The target is a Halobacterial output domain-containing protein from the archaeal order Halobacteriales, and the sequence used here may be just one domain of it. The binding site is largely helical, centred on a stretch near the N-terminus where acidic and basic side chains surround an isoleucine.

Target sequence: MGGETLRRAGIRLEEASETVENGLISKRLARLADQCRSLADRDPDADQLARLETTIRSASRRLDGDVAVTVRRAGQDVVVYRDQRE

Starting antibody Fv: VH: QVQLVQSGAEVRKPGASVTVSCKTSGYTFTDKPIVWVRQAPGQGLEWMGVISPSSGDSYFAQKFKGRVTLTRDTSTSTVFMELSSLRSDDTAIYYCARATPYSAYSYTHGTFRFWGQGTLVTVSS VL: DIVMTQSPLSLPVTPGEAASISCRSSQSLLLSSGNIFLDWYLQKPGQSPQLLIYLVSDRKTGVPHRFSGSGSGTEFTLKISRVEAEDVGVYYCMQSTSPPTFGQGTKVEIK

Folding the sequences together gives this model.
């Protein structure tokens, strides 16, 4: 059963989306969480994962404190997921 | 602001049914599952079941199958838990909670980040 | 169902002391991917439960850093490095790798 690591990223992004006060950033994080969960079910290719990682990293740069840490951990989860499949 | 607001306390006799409502706000109602957890006086937490608001599908802990019905009204963003054939040991505080699901296609598991305030149901003769 | 067993069930502490709560599962929660879906909840007197820690060790945003979670397999621990008066209540572990189940709870109180 694959995909648990990517679902873990989704959980972290959802937590972050519920914490952030900025509505645009919150919606972006929620969409990324949904994307992680959806891709976990569809066996994504390396390009999809690289784009996902880049987008998560970009989102994290706009954040501070514990929420930024949570989002960076989600980005690392995507990296771990990719490495697990190689 | 995500909120889950439950209906008020209920008193029932054994053999009756009770319905507790859980009205949600601050998010898109159909996006996240709602779970029900109860707590008898002086006791721990007991998971009862879960409903997907988008599909209406429900799953229950084995202990409650046959007596619990979960429904929802998407127009009011409200979930309803009905417990039938009440017994005195059903006296408890009943909580709804919103789960963060693991999968886009599965709703039975998750982390419970937002909780209702609880509804006391007292069953006494 | 996976049975979750907490110890101790009652934990009186002096403010400023460390506290440690253990949680044992009847079967391993470790998935082949290395993931574990285990949460800790606190129910303060008269309140609804609140999430403290998810994914074994991740603090919910806003939870003080004196709370830490650890563990793998069947053994999990919640530690409070210096207990404060506001930390009183009942702590529950919960697994959600299968239909969710809670531990019996550990009541933390000031002595």
């Amino acid at each position: 059963m694959g995909g648990e690591t990517l679902r873990r990223a989704g959980i972290r992004l959802e937590e972050a989306s519920e914490t952030v006060e900025n509505g645009l950033i919150s919606k972006r994080l929620a969409r990324l969480a949904d994307q992680c969960r959806s891709l976990a079910d569809r066996d994504p290719d390396a390009d999809q994962l690289a784009r996902l990682e880049t987008t998560i990293r970009s989102a994290s740069r706009r954040l501070d404190g514990d929420v930024a840490v949570t989002v960076r951990r989600a980005g690392q989860d995507v990296v771990v997921y990719r490495d697990q499949r190689e | 602001q995500v909120q889950l607001v439950q209906s008020g306390a209920e008193v029932r006799k054994p053999g009756a049914s009770v319905t507790v409502s859980c009205k949600t706000s601050g998010y898109t109602f159909t996006d996240k599952p709602i779970v029900w957890v109860r707590q008898a006086p002086g006791q721990g937490l007991e998971w009862m079941g879960v409903i997907s608001p988008s599909s209406g599908d429900s799953y229950f802990a084995q202990k409650f199958k046959g007596r619990v019905t979960l429904t929802r009204d998407t127009s009011t963003s409200t979930v309803f838990m009905e417990l039938s054939s009440l017994r005195s040991d059903d006296t408890a505080i009943y909580y709804c909670a919103r789960a963060t699901p693991y999968s886009a296609y599965s709703y039975t598991h998750g982390t419970f980040r937002f909780w209702g305030q609880g509804t006391l149901v007292t069953v006494s003769s | 169902d996976i049975v979750m067993t907490q110890s101790p069930l009652s934990l009186p502490v002096t403010p400023g002391e460390a506290a440690s709560i253990s949680c044992r599962s009847s079967q391993s929660l470790l998935l082949s991917s290395g993931n574990i879906f285990l949460d800790w909840y606190l129910q303060k007197p008269g309140q609804s439960p609140q999430l403290l820690i998810y994914l074994v060790s991740d603090r919910k945003t806003g939870v003080p850093h004196r709370f830490s979670g650890s563990g793998s397999g069947t053994e999990f621990t919640l530690k409070i490095s210096r207990v404060e008066a506001e930390d009183v209540g009942v702590y529950y572990c919960m697994q959600s790798t299968s239909p969710p189940t809670f531990g019996q709870g550990t009541k933390v109180e000031i002595k």

None of these binders has been made or assayed, so every structure and binding outcome is a computed prediction. Antibody residues carry H: for the heavy chain or L: for the light chain and are numbered sequentially along each; target residues have no prefix.

Initially, H:Thr100, H:Tyr102, L:Phe37, L:Tyr54 and L:Leu55 gather around Ile11. H:Lys32, H:Arg113 and H:Arg98 form salt bridges with Glu14, Glu15 and Glu18, respectively, while L:Asp58 pairs with Arg12 and Arg73. Each round modifies the template, meaning the best design so far, and is judged against it.

Round 1 combines L:Tyr54Glu with L:Thr61Leu, and predicted binding is sharply reduced. In the template, the framework residue L:Tyr54 lies against Ile11 and Glu15, while L:Thr61 in CDR-L2 touches Thr19 and makes a backbone hydrogen bond to Glu15. The variant cannot be placed reliably on the target. A new carboxylate beside Glu15 could be repulsive, though the leucine may share the blame.

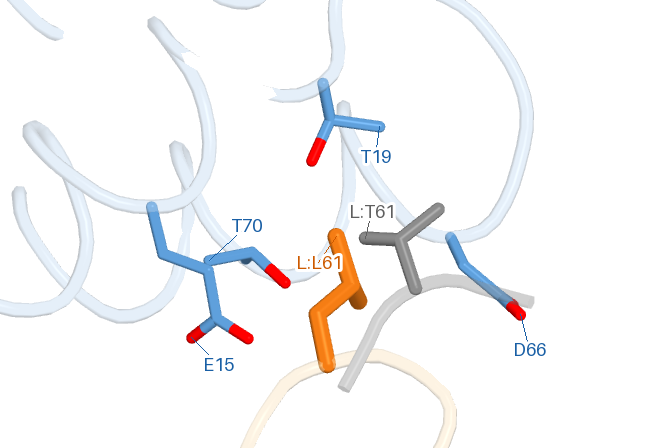
L:Thr61Leu near Glu15 and Thr19, with the old side chain in gray, the new one in orange and target residues in blue. Each close-up shows one of several predicted models, with close polar atoms joined by dashes; the text follows the consensus of the predictions, so the two can differ.

With H:Arg98His, H:Pro101Tyr and L:Thr61Arg, round 2 is expected to give a much weaker binder, and no dependable complex emerges. Histidine is shorter than arginine and mostly uncharged, a poor replacement in the bridge to Glu18. The other substitutions alter the CDR-H3 backbone constraints and enlarge the side chain beside Thr19, so several causes are possible.

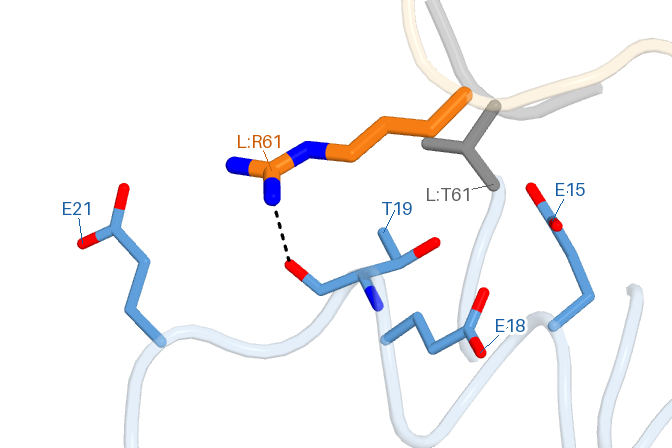
L:Thr61Arg with Glu15, Glu18, Thr19 and Glu21.

Round 3 introduces L:Ser32Val and L:Thr61Gln, leaving predicted binding essentially unchanged. Valine makes fuller contact with Met1 than serine does. Glutamine stays against Thr19 but loses the backbone hydrogen bond to Glu15. These effects may cancel, or both may be small. The starting design remains the template.

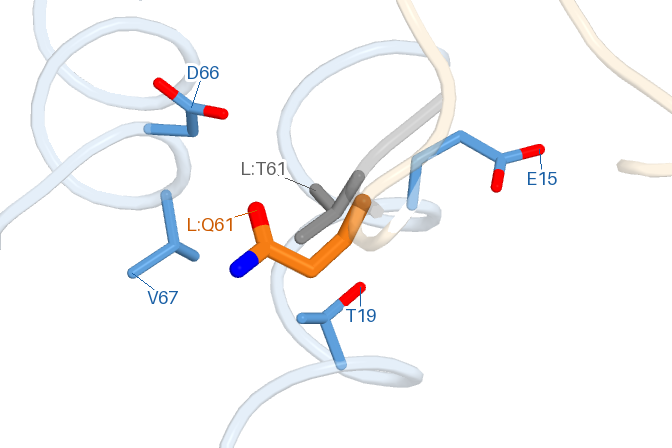
L:Thr61Gln among Glu15, Thr19, Asp66 and Val67.

In round 4, H:Arg98Ser, H:Tyr105Asp and L:Tyr54Phe reduce predicted binding. The variant's position on the target is uncertain, so only the old contacts offer guidance. Serine cannot replace the salt bridge to Glu18, and aspartate brings negative charge where H:Tyr105 meets Asp41 and hydrogen-bonds to Arg42. Phenylalanine removes only a hydroxyl, but its effect cannot be separated from theirs.

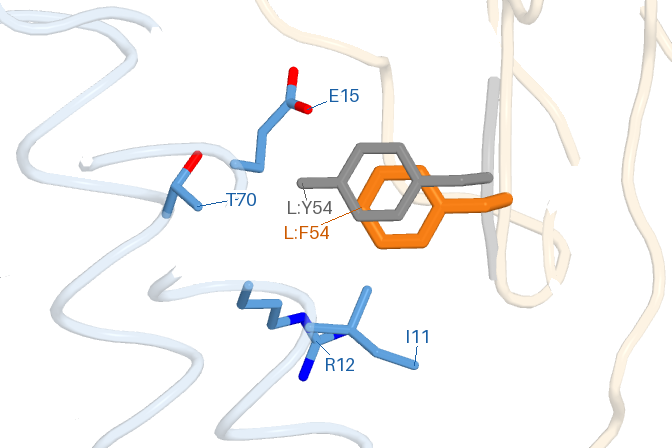
L:Tyr54Phe beside Ile11, Arg12 and Glu15.

Round 5 makes two substitutions in CDR-H3, H:Thr100Val and H:Ser103Thr, and predicted binding is greatly improved. Valine resembles threonine in shape but has a methyl in place of the hydroxyl, which may suit the neighbouring Ile11. Yet its contacts with Ile11 and Glu14 become lighter, and H:Thr103 trades the serine's hydrogen bond to Asp41 for contact with Glu4. Elsewhere, L:Lys60 reaches Glu15 and L:Phe37 leaves Ile11. These shifts do not readily explain so large a gain. Both substitutions enter the template.

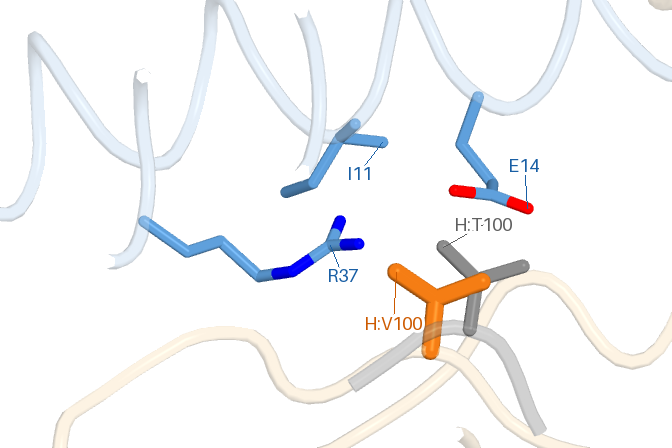
H:Thr100Val with Ile11, Glu14 and Arg37.

The pair in round 6, H:Tyr102Phe and L:Tyr54Val, is expected to yield a far weaker binder. Both tyrosines rest on Ile11 in the template, and the variant has no convincing bound arrangement. Changing two neighbours of the isoleucine together may disturb the fit, even though both replacements are hydrophobic.

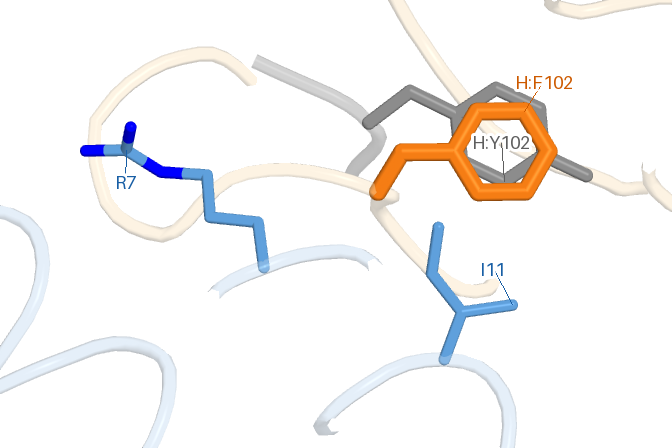
H:Tyr102Phe near Arg7 and Ile11, with the variant superimposed on the template's pose.

Predicted binding falls steeply in round 7, which brings together H:Arg98Lys, H:Phe114Lys and L:Thr61Ser. Lysine at heavy position 98 preserves the bridge to Glu18, and the serine hydrogen-bonds to Glu15 and Thr19. However, H:Lys114 finds no lasting partner where phenylalanine lay against Glu18, and H:Arg113 loses its hydrogen bond to that residue's backbone. An aromatic surface may serve better here than another positive charge.

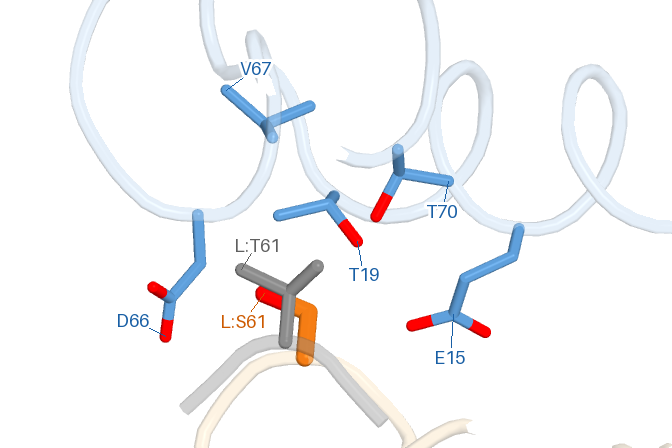
L:Thr61Ser beside Glu15, Thr19 and Asp66.

Round 8 tests H:Tyr105Lys with L:Ser33Asp, and predicted binding is about the same. Neither side chain at heavy position 105 engages the target consistently. L:Asp33 keeps the backbone hydrogen bond to Gln84 and adds bonds to the backbone of Glu4 and Thr5, while L:Lys60 loses contact with Glu15. The new bonds bring no net advantage, and the template stays as it is.

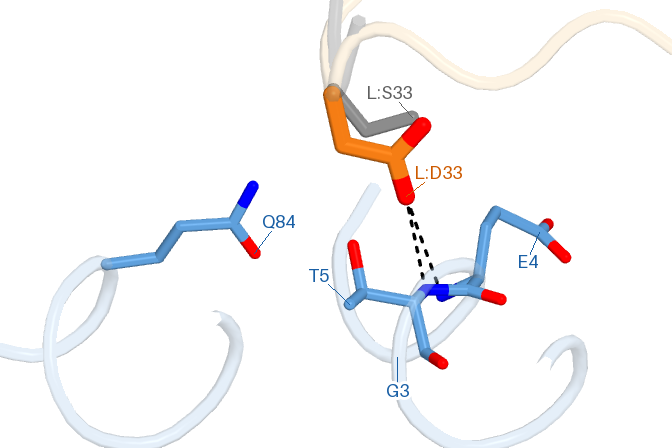
L:Ser33Asp with Gly3, Glu4, Thr5 and Gln84.

The round 9 variant, carrying H:Lys32His, H:Ala104Glu and H:Tyr105Lys, is expected to be a stronger binder. In CDR-H1, H:Lys32 bridges to Glu14 but also sits close to the positive Arg37. Histidine retains Glu14 through a hydrogen bond and may relieve that repulsion. H:Glu104 only grazes Arg7 and Asp41, and H:Lys105 has no persistent contact. Histidine offers the clearest explanation, though its effect is not isolated, and all three are carried forward.

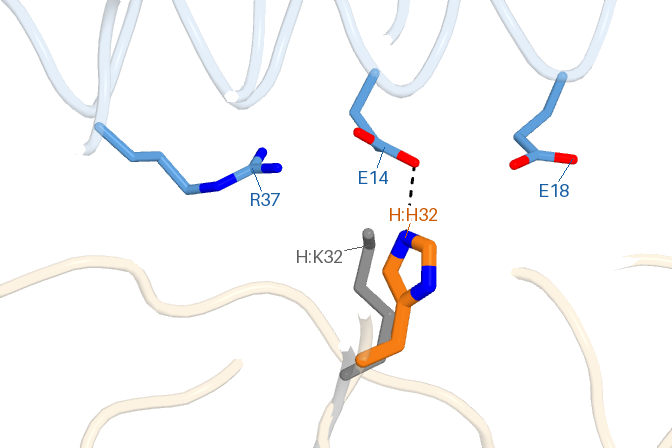
H:Lys32His with Glu14, Glu18 and Arg37.

Round 10 applies H:Val100Phe, L:Leu55Val and L:Asp58His, with a large drop in predicted binding. No trustworthy complex is obtained. Phenylalanine may crowd Ile11, while valine shortens a side chain that spans Arg8, Ile11 and Arg12. Histidine also removes the negative charge that pairs with Arg12 and Arg73. Any of these could be costly.

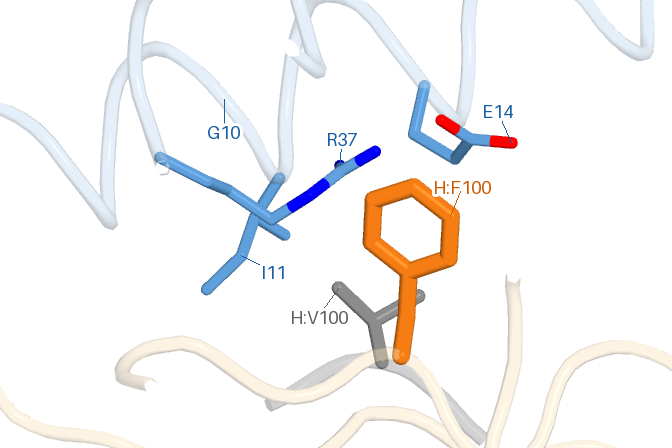
H:Val100Phe near Gly10, Ile11, Glu14 and Arg37, with the variant overlaid on the template's pose.

In round 11, H:Pro101Lys and L:Asn35Thr improve predicted binding. The proline only brushes Arg7 and Ile11, whereas lysine forms a salt bridge with Asp34 and a backbone hydrogen bond to Glu14. Unlike proline, it has a backbone NH to donate, and its gains may outweigh the like charge of nearby Arg37. L:Thr35 keeps the hydrogen bond to Arg8 but gives up the asparagine's contacts with Glu4 and Thr5. H:Arg113 also gains a bridge to Glu18. This variant becomes the template.

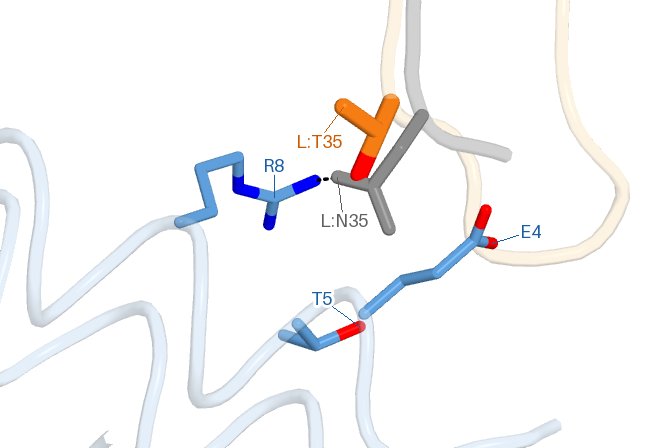
L:Asn35Thr beside Glu4, Thr5 and Arg8.

Round 12 combines L:Ser32Arg, L:Ser33Arg and L:Tyr54Ala without appreciably changing predicted binding. L:Arg32 reaches Gly2 and Thr5, and L:Arg33 hydrogen-bonds to the Gly2 backbone while lying along Thr5, Val80, Tyr81 and Gln84. Alanine loses the tyrosine's contacts with Ile11 and Glu15. The arginines may compensate for this, but the tyrosine is evidently dispensable in this combination. The template is retained.

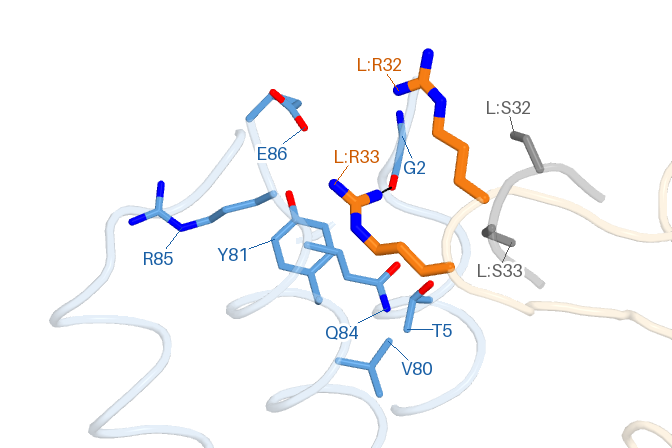
L:Ser33Arg and L:Ser32Arg with Gly2, Thr5, Val80, Tyr81 and Gln84.

H:Gly110Arg, H:Thr111Val and L:Ser33Asp make up round 13, and the result is expected to be a stronger binder. Neither original heavy-chain residue holds the target. Now H:Arg110 bridges to Glu4, and H:Val111 lightly meets Ile11. L:Asp33 hydrogen-bonds to the backbone of Glu4 and Thr5, where a carboxylate suits the exposed NH groups at the start of a helix. H:Arg98 additionally reaches Glu14. Since the aspartate brought no net gain in round 8, the new arginine may matter more, or the two may cooperate. All three join the template.

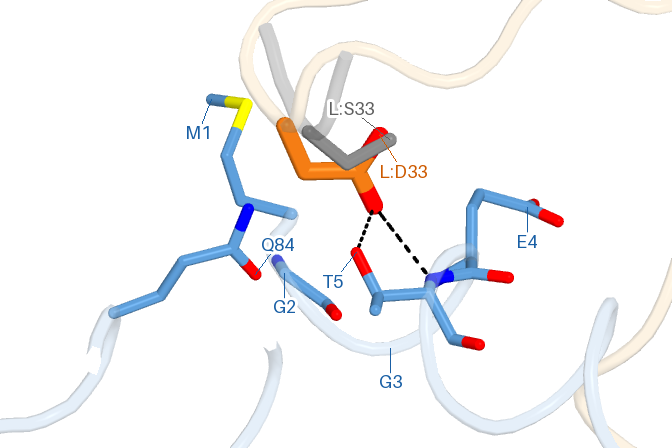
L:Ser33Asp with Gly2, Gly3, Glu4, Thr5 and Gln84.

Round 14 introduces H:Thr103Lys, L:Tyr54Arg and L:Thr61Ala, and predicted binding is greatly reduced. The variant lacks a reliable binding mode. In the template, H:Thr103 hydrogen-bonds to Arg7 and Asp41 and touches Arg37, so lysine would bring positive charge close to both arginines. L:Arg54 could likewise be repelled by Arg12, and alanine removes the hydroxyl beside Glu15.

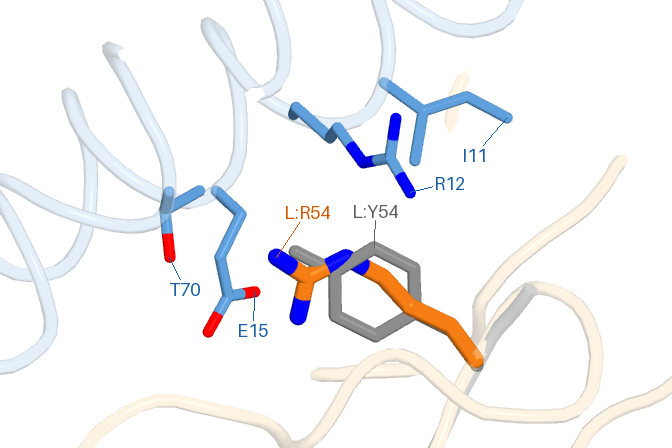
L:Tyr54Arg near Ile11, Arg12 and Glu15.

A much weaker binder is expected from round 15, which tests L:Thr35Gln, L:Asp58Glu and L:Lys60Asn. Glutamine touches Glu4 and Thr5 but loses the hydrogen bond to Arg8. Glutamate keeps the bridges to Arg12 and Arg73 and adds Arg8, while L:Leu55 loses contact with Arg12. Light position 60 remains marginal to Glu15. The longer side chains may upset the local fit, though the contacts hardly account for the size of the loss.

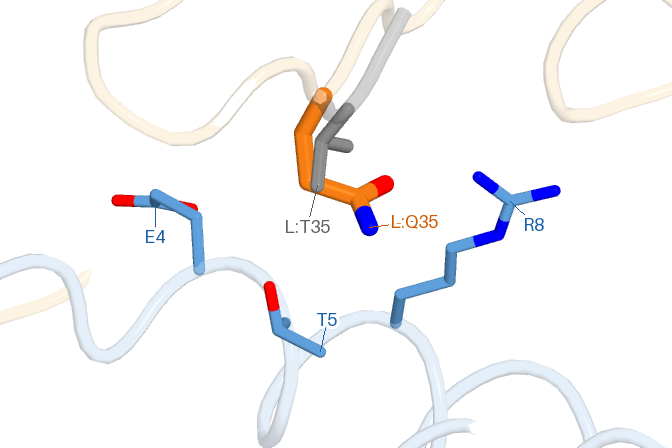
L:Thr35Gln with Glu4, Thr5 and Arg8.

In round 16, the substitutions are H:Thr103Asp, L:Ser32Gly and L:Phe37Trp, and predicted binding is reduced. Aspartate bridges to Arg7 but faces the like charge of Asp41, formerly a hydrogen-bond partner. Nearby, H:Lys105 loses its bond to the Asp41 backbone and H:Ser106 leaves Arg7. Glycine gives up a faint contact with Met1, while tryptophan hydrogen-bonds to Glu4 and covers Arg8 and Ile11. Disruption around Asp41 plausibly outweighs the gains.

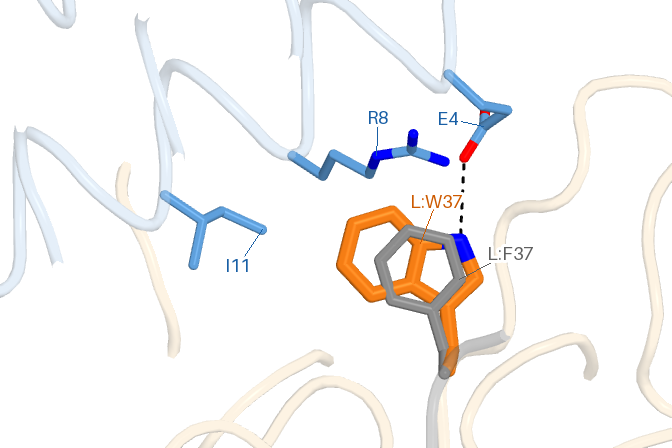
L:Phe37Trp beside Glu4, Arg8 and Ile11.

Round 17 pairs H:Glu104Arg with L:Tyr54Trp and lowers predicted binding considerably. The arginine, like the glutamate, scarcely reaches Asp41. Tryptophan retains Ile11 and Glu15, adding contact with Arg12 and a hydrogen bond to Glu15. However, H:Arg113 loses its bridge to Glu15 and its bond to Thr19, and H:Phe114 leaves Glu18. The larger ring may gain its contacts at the expense of CDR-H3.

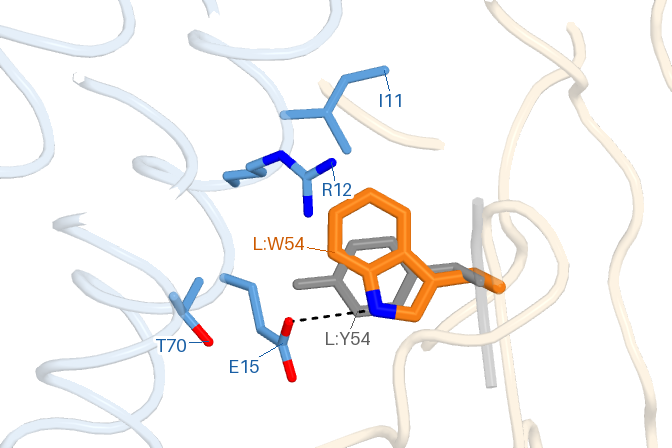
L:Tyr54Trp with Ile11, Arg12, Glu15 and Thr70.

The best design is the round 13 variant, which has a confidently modelled interface and is expected to be a far stronger binder than the starting Fv. It carries H:Lys32His, H:Thr100Val, H:Pro101Lys, H:Ser103Thr, H:Ala104Glu, H:Tyr105Lys, H:Gly110Arg, H:Thr111Val, L:Ser33Asp and L:Asn35Thr.

Its sequence is: VH: QVQLVQSGAEVRKPGASVTVSCKTSGYTFTDHPIVWVRQAPGQGLEWMGVISPSSGDSYFAQKFKGRVTLTRDTSTSTVFMELSSLRSDDTAIYYCARAVKYTEKSYTHRVFRFWGQGTLVTVSS VL: DIVMTQSPLSLPVTPGEAASISCRSSQSLLLSDGTIFLDWYLQKPGQSPQLLIYLVSDRKTGVPHRFSGSGSGTEFTLKISRVEAEDVGVYYCMQSTSPPTFGQGTKVEIK

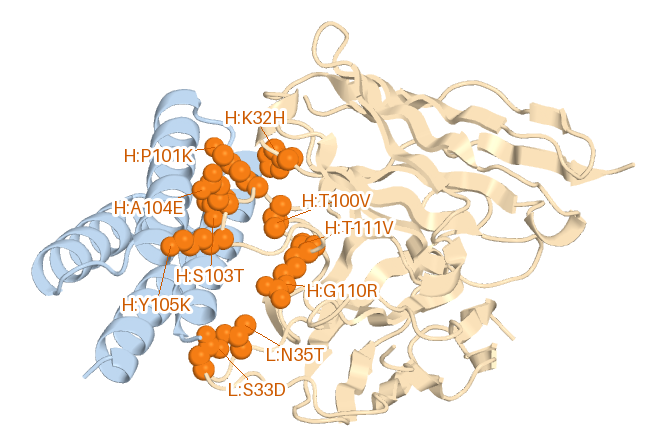
The whole final complex, with the target in pale blue, the binder in pale orange and side chains that differ from the start as orange spheres.

For this target, the predictions favor charges matched to their immediate neighbours around a modest hydrophobic centre. CDR-H3 supplies the positive side chains: H:Arg98 for Glu14 and Glu18, H:Arg113 for Glu15 and Glu18, H:Lys101 for Asp34 and H:Arg110 for Glu4. The light chain supplies the negative ones, with L:Asp58 facing Arg12 and Arg73 and L:Asp33 at the start of the helix. H:Val100, L:Phe37 and L:Tyr54 cover Ile11, while L:Leu55 and H:Phe114 lie against Arg8, Arg12 and Glu18. Small, uncharged hydrogen-bonding side chains suit H:Thr103, between Arg7 and Asp41, as well as L:Thr35 at Arg8 and L:Thr61 at Glu15 and Thr19.

The predictions argue against charge at heavy position 103, charge or added bulk at light position 54, a large ring at heavy position 100, and replacement of H:Arg98, H:Phe114 or L:Asp58. Each caution is an inference from substitutions made in combination. Added contacts appear most useful when they leave the existing network along Glu14, Glu15 and Glu18 intact.